# Designing a minibinder against a phage tail assembly chaperone

The target is a phage tail assembly chaperone from Lactobacillaceae: MLKIKLNLLKIKRTILIKGGASNVVKIANLSKFANNVALNQLKLVDANTDDTASLINSSNTMIDSQDAFIGEVEKSLKEVFHLNKKEVDRVMDEVSVPDLMAFVNYVYGRMNGATDEDFEQAPKD

The starting binder has 64 residues: SVLELVKELKEAFKTTDNVSPAIKSIFIAMLAKVIVEPASGELTEKEAEEKLSSLLSEYREYAQ

This is the structural model for those sequences.
């Protein structure tokens, strides 16, 4: 069982999650969605600004990957973290995408042996 | 122009190592919206320039 702090989700409690293979797979999948958002952000920054079609396409792709990530986060909040409906709705309403990505990175790291001390944006101590 | 402001903002993202990835992500998302949100009658070129100018000014404030 892993103690996961929820302060990046603006929730002032710690939960216990199982560190077994099922949750590892689900969190690894969520991490892939987060990585895709980060990748598409880089593609937008690097897109040729003089090519309007390329700029629009990379912008749409980034927005679509962000929407897909948000959907997967909502699903995982229910299935992995077992948050109730009120908590899920609040997180989806109040927590920024970068903070959701930081939360996913935090949980992924914790499931792979990192400690709370390894994360600057995670709750300390 | 819109495209010149886009170039300036993208260059600012590339040259500011002191701005966190989280802050950059927020501004990149707002940039993407200004690029794709123009609808007939809702967003003129002038309005897009104003939004981009505001984004660039705010970003540079974080970079100081």
């Amino acid at each position: 069982m892993l103690k996961i702090k929820l302060n990046l989700l603006k929730i002032k409690r710690t939960i216990l999650i199982k560190g077994g293979a099922s949750n590892v797979v689900k969190i690894a999948n969520l991490s892939k969605f987060a990585n895709n958002v980060a990748l598409n952000q880089l593609k937008l920054v690097d897109a040729n600004t003089d090519d309007t079609a390329s700029l629009i396409n990379s912008s749409n792709t980034m927005i679509d990957s962000q929407d897909a990530f948000i959907g997967e986060v909502e699903k995982s909040l229910k299935e992995v973290f077992h948050l109730n409906k009120k908590e899920v709705d609040r997180v989806m309403d109040e927590v920024s995408v970068p903070d959701l990505m930081a939360f996913v990175n935090y949980v992924y790291g914790r499931m792979n042996g990192a400690t709370d001390e390894d994360f600057e944006q995670a709750p300390k101590d | 122009s819109v495209l010149e402001l886009v170039k300036e903002l993208k260059e600012a993202f590339k040259t500011t190592d002191n701005v966190s990835p989280a802050i950059k992500s927020i501004f990149i998302a707002m940039l993407a919206k200004v690029i794709v949100e123009p609808a007939s009658g809702e967003l003129t070129e002038k309005e897009a320039e104003e939004k981009l100018s505001s984004l660039l000014s705010e970003y540079r404030e974080y970079a100081q």

Structures and outcomes here are all computed, with each verdict on binding drawn from a predicted interface rather than an experiment.

## The site

The target presents a helical stretch bearing Gln41, Leu44 and Val45, a loop from Ala47 to Asp50, and a helix from Leu55 to Gln66, with Pro98 nearby. The binder meets this surface with its first two helices.

Each mutant is made from, and compared with, the best design so far, called the incumbent. Substituted residues always belong to the binder, and the partners they contact belong to the target.

## Leu3 to Val, Lys10 to Gly, Ile28 to Tyr

Leu3 rests on Thr49, and Ile28 on Gln41 and Val45. Lys10 lies against Val45 and hydrogen-bonds to Thr49 and the backbone of Leu44, Val45 and Ala47. Predicted affinity is far lower, and the mutant finds no reliable placement. Glycine cannot replace lysine's side-chain bonds and tends to weaken helices, though the other substitutions may share the blame.

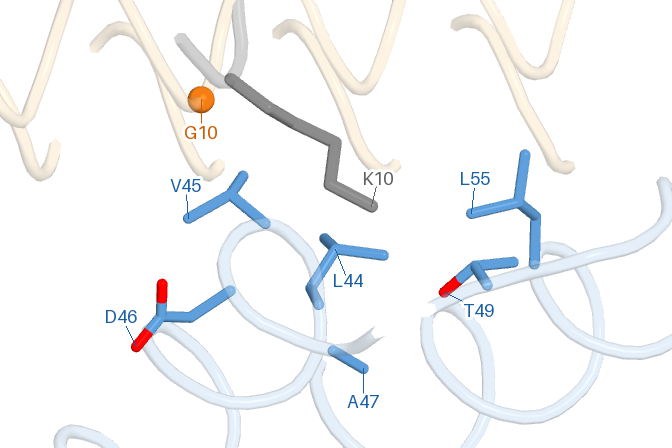
Lys10 to Gly near target Leu44 to Ala47 and Thr49, with the old side chain gray, the new orange and the target blue. Each close-up shows one of several predicted models, with close polar atoms joined by dashes; the discussion ignores those that don't recur across predictions.

## Lys7 to Asn, Lys33 to Phe, Val36 to Asn

Lys7 touches Thr49 and forms a salt bridge with Asp50. Lys33 grazes Ile63, while Val36 sits against Ser59 and Ile63. Predicted affinity falls sharply, leaving the binding mode uncertain. Removing a charge pair and putting an amide beside Ile63 are both plausible costs.

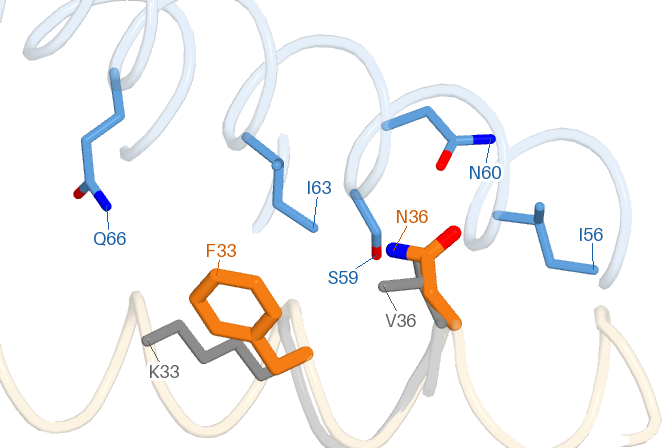
Val36 to Asn and Lys33 to Phe, with target Ser59, Asn60 and Ile63.

## Ser25 to His, Lys33 to Arg, Ile35 to Lys

Ser25 hydrogen-bonds to Gln41, Lys33 brushes Ile63, and Ile35 nestles against Leu55, Ile56 and Ser59. The mutant has much lower predicted affinity and no dependable docking position. One suspect is Lys35, which would bring charge into a largely hydrophobic patch.

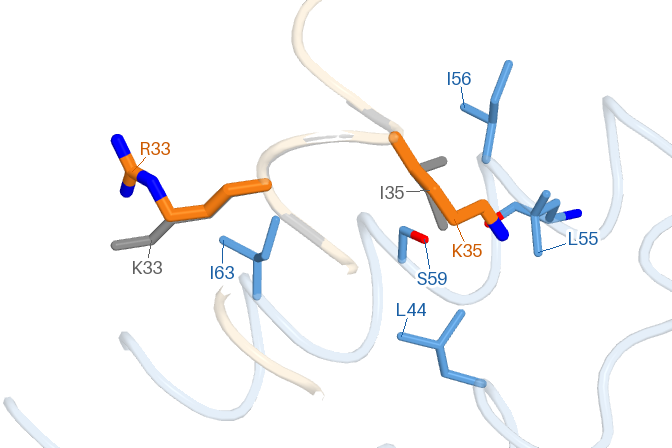
Ile35 to Lys and Lys33 to Arg, overlaid on the incumbent's pose, with target Leu55, Ile56 and Ile63.

## Lys10 to Val, Ile35 to Asn

Lys10 bonds to the target's loop region, and Ile35 covers Leu55 and Ile56. Predicted affinity is far lower, with no trustworthy arrangement of the chains. Valine's side chain cannot donate hydrogen bonds and asparagine suits a greasy surface poorly, so either could be responsible.

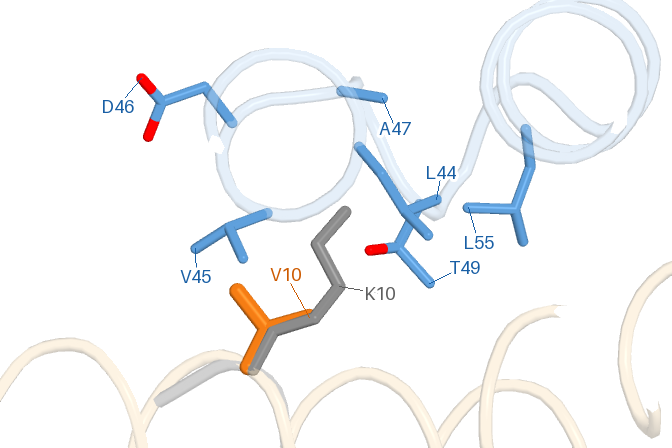
Lys10 to Val, overlaid on the incumbent's pose, with target Leu44 to Ala47 and Thr49.

## Val6 to Ile, Lys7 to Arg, Pro21 to Ala

Val6 contacts Thr49 and Leu55, Lys7 pairs with Asp50, and Pro21 has no regular partner. Predicted affinity is higher, and all three substitutions enter the incumbent.

Ile6 and Arg7 both touch Thr49, and the salt bridge survives, while binder Lys10 loses its bond to the Val45 backbone. These contacts do not explain the gain.

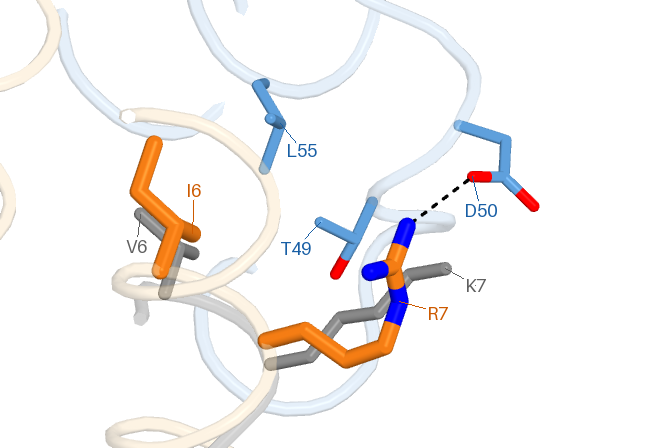
Lys7 to Arg and Val6 to Ile, with target Thr49, Asp50 and Leu55.

## Ala32 to Ser, Ala39 to Leu

Ala32 fits against Ser59 and Ile63, and Ala39 just reaches Ile56. Predicted affinity drops steeply. Ser32 keeps the same neighbors, and Leu39 leans more fully on Ile56. Burying a hydroxyl may be costly, or leucine may crowd the interface.

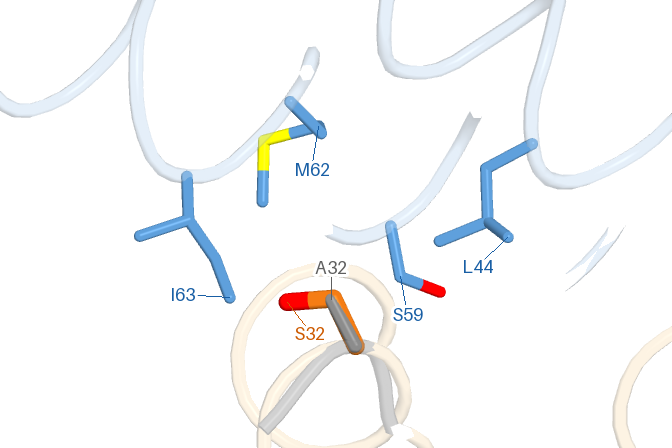
Ala32 to Ser, with target Ser59, Met62 and Ile63.

## Phe13 to Trp, Lys14 to Asn, Ala29 to Leu

Phe13 and Lys14 both rest on Val45, while Ala29 skims Met62 and Gln66. The result is much lower predicted affinity.

Trp13 stays on Val45, Asn14 nearly loses it, and Leu29 presses on Met62 and Gln66. Binder Lys10 even regains its Val45 backbone bond. Added contact is no guarantee, perhaps because the larger side chains fit awkwardly.

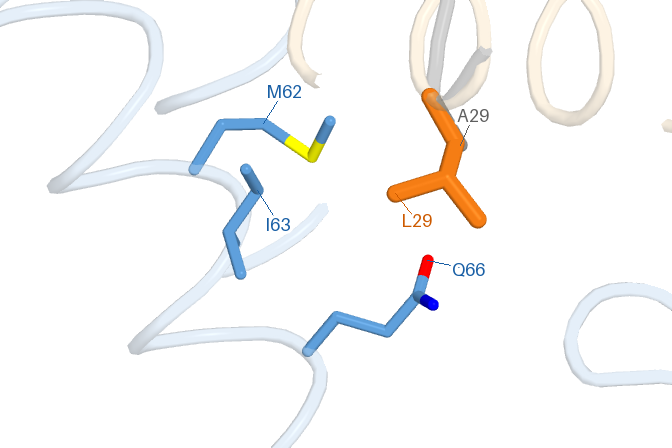
Ala29 to Leu, with target Met62, Ile63 and Gln66.

## Phe13 to Ile, Glu37 to Gly

Phe13 lies on Val45, and Glu37 makes no lasting contact. Predicted affinity rises, so this mutant becomes the incumbent. Ile13 only grazes Val45, and Gly37 has no partner. The contacts offer no clear reason, but they suggest that position 13 needs no aromatic ring.

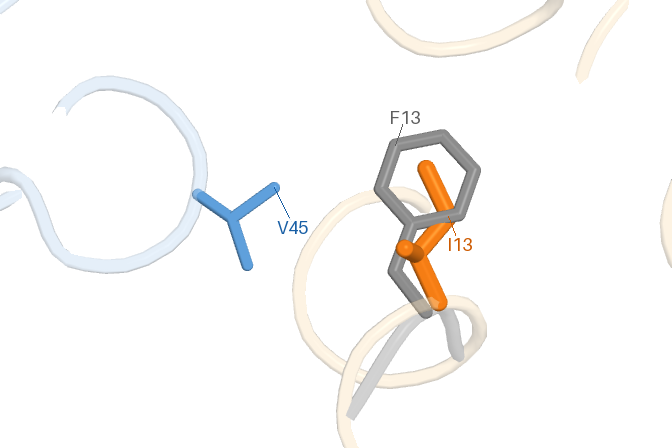
Phe13 to Ile, with target Val45.

## Ala29 to Ser, Pro38 to His, Tyr62 to Glu

Ala29 lightly touches Met62 and Gln66, whereas the binder's Pro38 and Tyr62 have no consistent partners. Predicted affinity is higher, and all three substitutions are carried forward.

Ser29 hydrogen-bonds to Gln66, while His38 and Glu62 stay out of contact. Binder Val36 now also reaches Asn60, and Ala39 settles onto Ile56. The new bond may help, as may removing a proline that constrains the second helix.

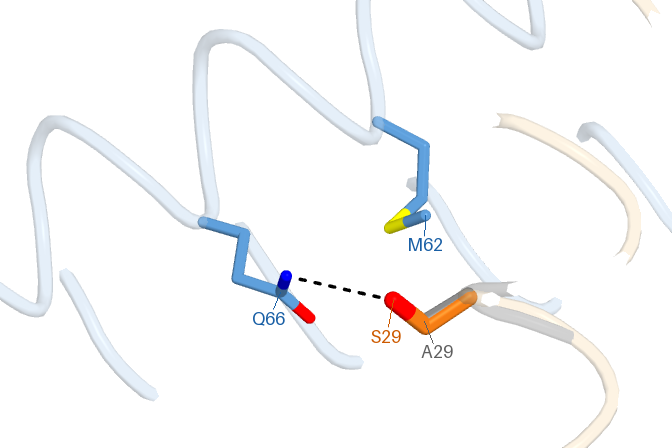
Ala29 to Ser, with target Met62 and Gln66.

## Ala22 to Ser, Glu50 to Asp

Ala22 sits on Pro98, and binder Glu50 has no steady partner. Predicted affinity is about the same, so the incumbent stays. Ser22 touches Asp125 instead, and the binder's new Asp50 remains unengaged. The Pro98 contact at position 22 appears replaceable.

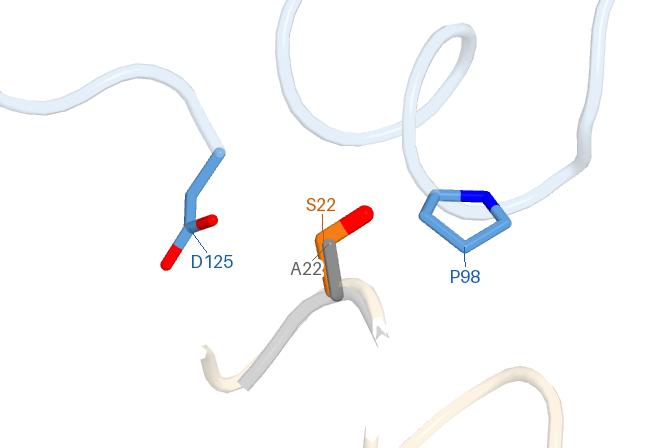
Ala22 to Ser, with target Pro98 and Asp125.

## Ile26 to Leu, Val36 to Ala, Glu58 to Ala

Ile26 meets Pro98, Val36 lies across Ser59, Asn60 and Ile63, and Glu58 has no regular contact. Predicted affinity is essentially unchanged, and the incumbent stands. Leu26 keeps Pro98 and Ala58 gains no partner. Ala36 largely withdraws, but binder Lys33 moves onto Ile63, possibly compensating.

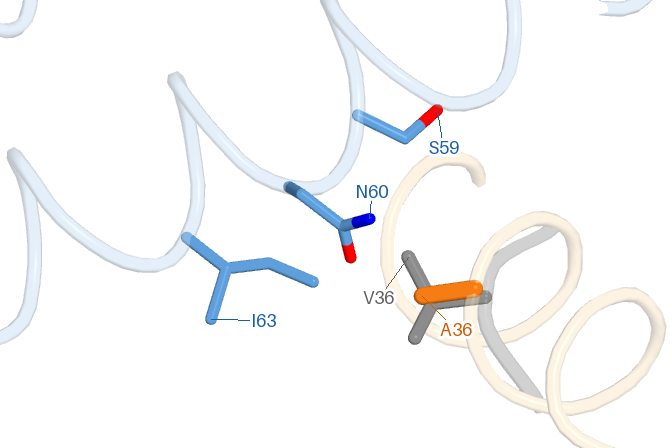
Val36 to Ala, with target Ser59, Asn60 and Ile63.

## Glu4 to Lys, Ala22 to Glu, Gln64 to Arg

Of these, only Ala22 consistently touches the target, at Pro98. This mutant has lower predicted affinity. Glu22 retains that contact but brings negative charge close to Asp99. Repulsion is a likely cause, since Lys4 and Arg64 stay out of contact and neutral serine was tolerated at 22.

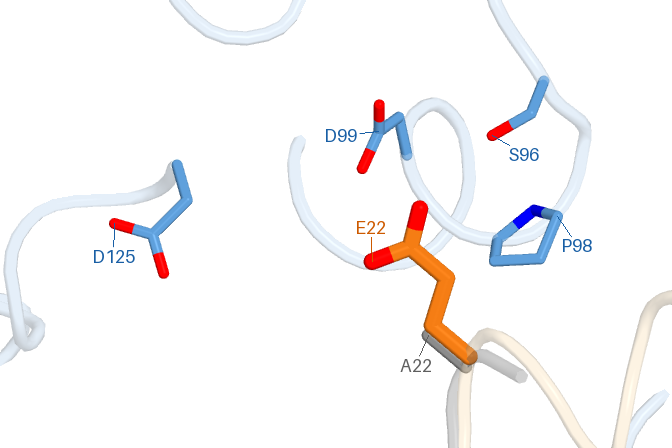
Ala22 to Glu, with target Pro98 and Asp99.

## Ser25 to Asp, Ala32 to Ser, Val36 to Thr

Ser25 bonds to Gln41, Ala32 and Val36 share Ser59 and Ile63, and Val36 also meets Asn60. Predicted affinity is far lower.

Asp25 touches Gln41 without the hydrogen bond, while Ser32 and Thr36 keep their neighbors but add hydroxyls beside hydrophobic Ile63. Ser32 has now accompanied two large losses, which is suggestive, although it is never tested alone.

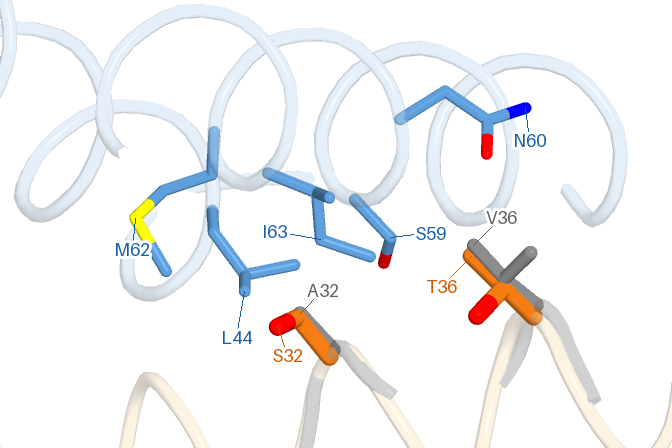
Ala32 to Ser and Val36 to Thr, with target Ser59, Asn60 and Ile63.

## Val36 to Ala, Ser54 to Thr

Val36 contacts Ser59, Asn60 and Ile63, while Ser54 has no lasting partner. Predicted affinity holds level, and the incumbent is retained. Thr54 stays clear of the target. Again Ala36 makes only faint contact and binder Lys33 leans on Ile63, suggesting that position 36 can shrink safely.

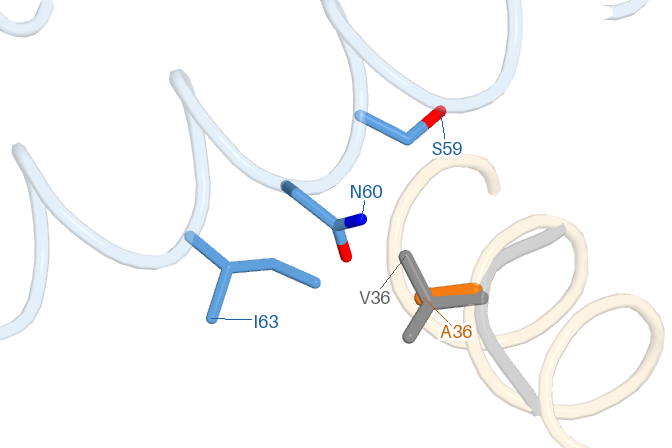
Val36 to Ala, beside target Ser59, Asn60 and Ile63.

## Ile26 to Val, Ser29 to Ala, Val36 to Tyr

Ile26 rests on Pro98, Ser29 bonds to Gln66, and Val36 spans Ser59, Asn60 and Ile63. A large fall in predicted affinity follows.

Val26 keeps Pro98, but Ala29 gives up the hydrogen bond. Tyr36 contacts only Asn60, and binder Ile35 loses Ile56, so the bulky ring may be pushing the helices apart.

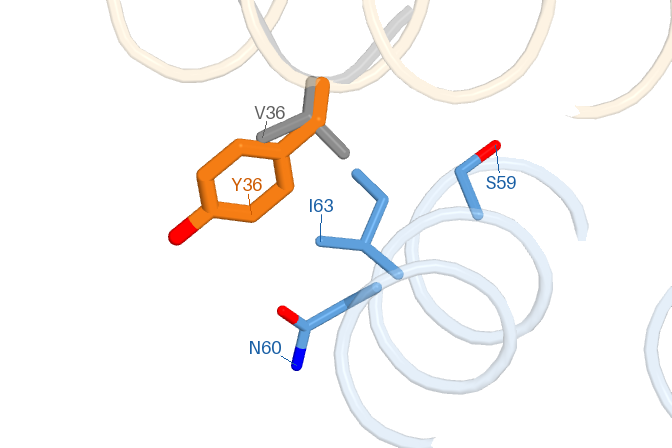
Val36 to Tyr, with target Ser59, Asn60 and Ile63.

## Lys10 to Met, Ile13 to Val, Ser29 to Asp

Lys10 bonds to Thr49 and the backbone of Leu44 and Ala47. Ile13 brushes Val45, and Ser29 bonds to Gln66. Predicted affinity is lower.

Met10 lies against Leu44, Val45 and Thr49 without hydrogen bonding. Val13 rests on Val45, and Asp29 preserves the Gln66 bond. At Thr49, binder Arg7 gains a hydrogen bond while Ile6 loses contact. The likeliest cost is that methionine mimics lysine's length but lacks its amino group.

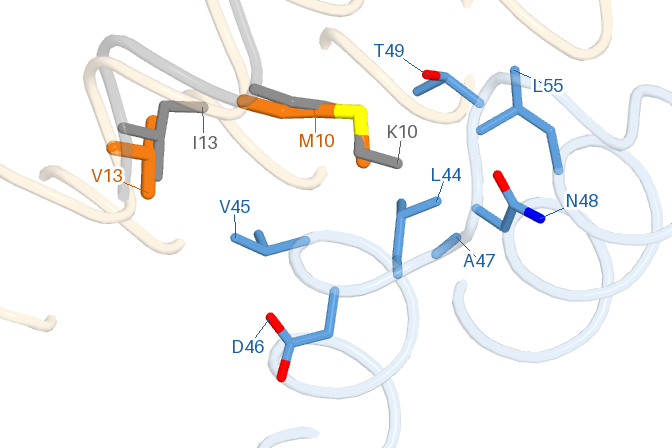
Lys10 to Met and Ile13 to Val, with target Leu44 to Thr49.

## The resulting design

The best design overall is the mutant that introduces Ser29, His38 and Glu62, and it inherits Ile6, Arg7, Ile13, Ala21 and Gly37. Its interface is modelled with confidence, and its predicted affinity is far higher than the starting binder's.

Its sequence is: SVLELIRELKEAIKTTDNVSAAIKSIFISMLAKVIVGHASGELTEKEAEEKLSSLLSEYREEAQ

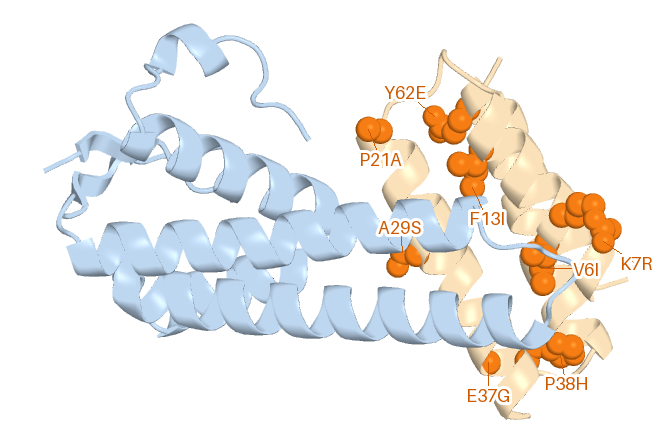
The final complex, with the target pale blue, the binder pale orange and side chains that differ from the start as orange spheres.

## What the target wants

Because substitutions come in groups, these preferences are inferences. On the binder's first helix, the predictions favor Lys10 bonding to Thr49 and the nearby target backbone, a positive residue at 7 facing Asp50, and aliphatic residues at 3 and 6 against Thr49.

On the second helix, they favor hydrophobic Ile28 on Val45 and Ile35 on Leu55 and Ile56, with serines at 25 and 29 bonding to Gln41 and Gln66. Facing Ser59 and Ile63, small nonpolar side chains fare best: alanine at 32, and valine or alanine at 36. Isoleucine or leucine at 26 suits Pro98.

The predictions argue against replacing Lys10 with a nonpolar residue, putting polar groups at 32, 35 or 36, adding bulk at 29 or 36, and placing negative charge at 22 near the target's Asp99.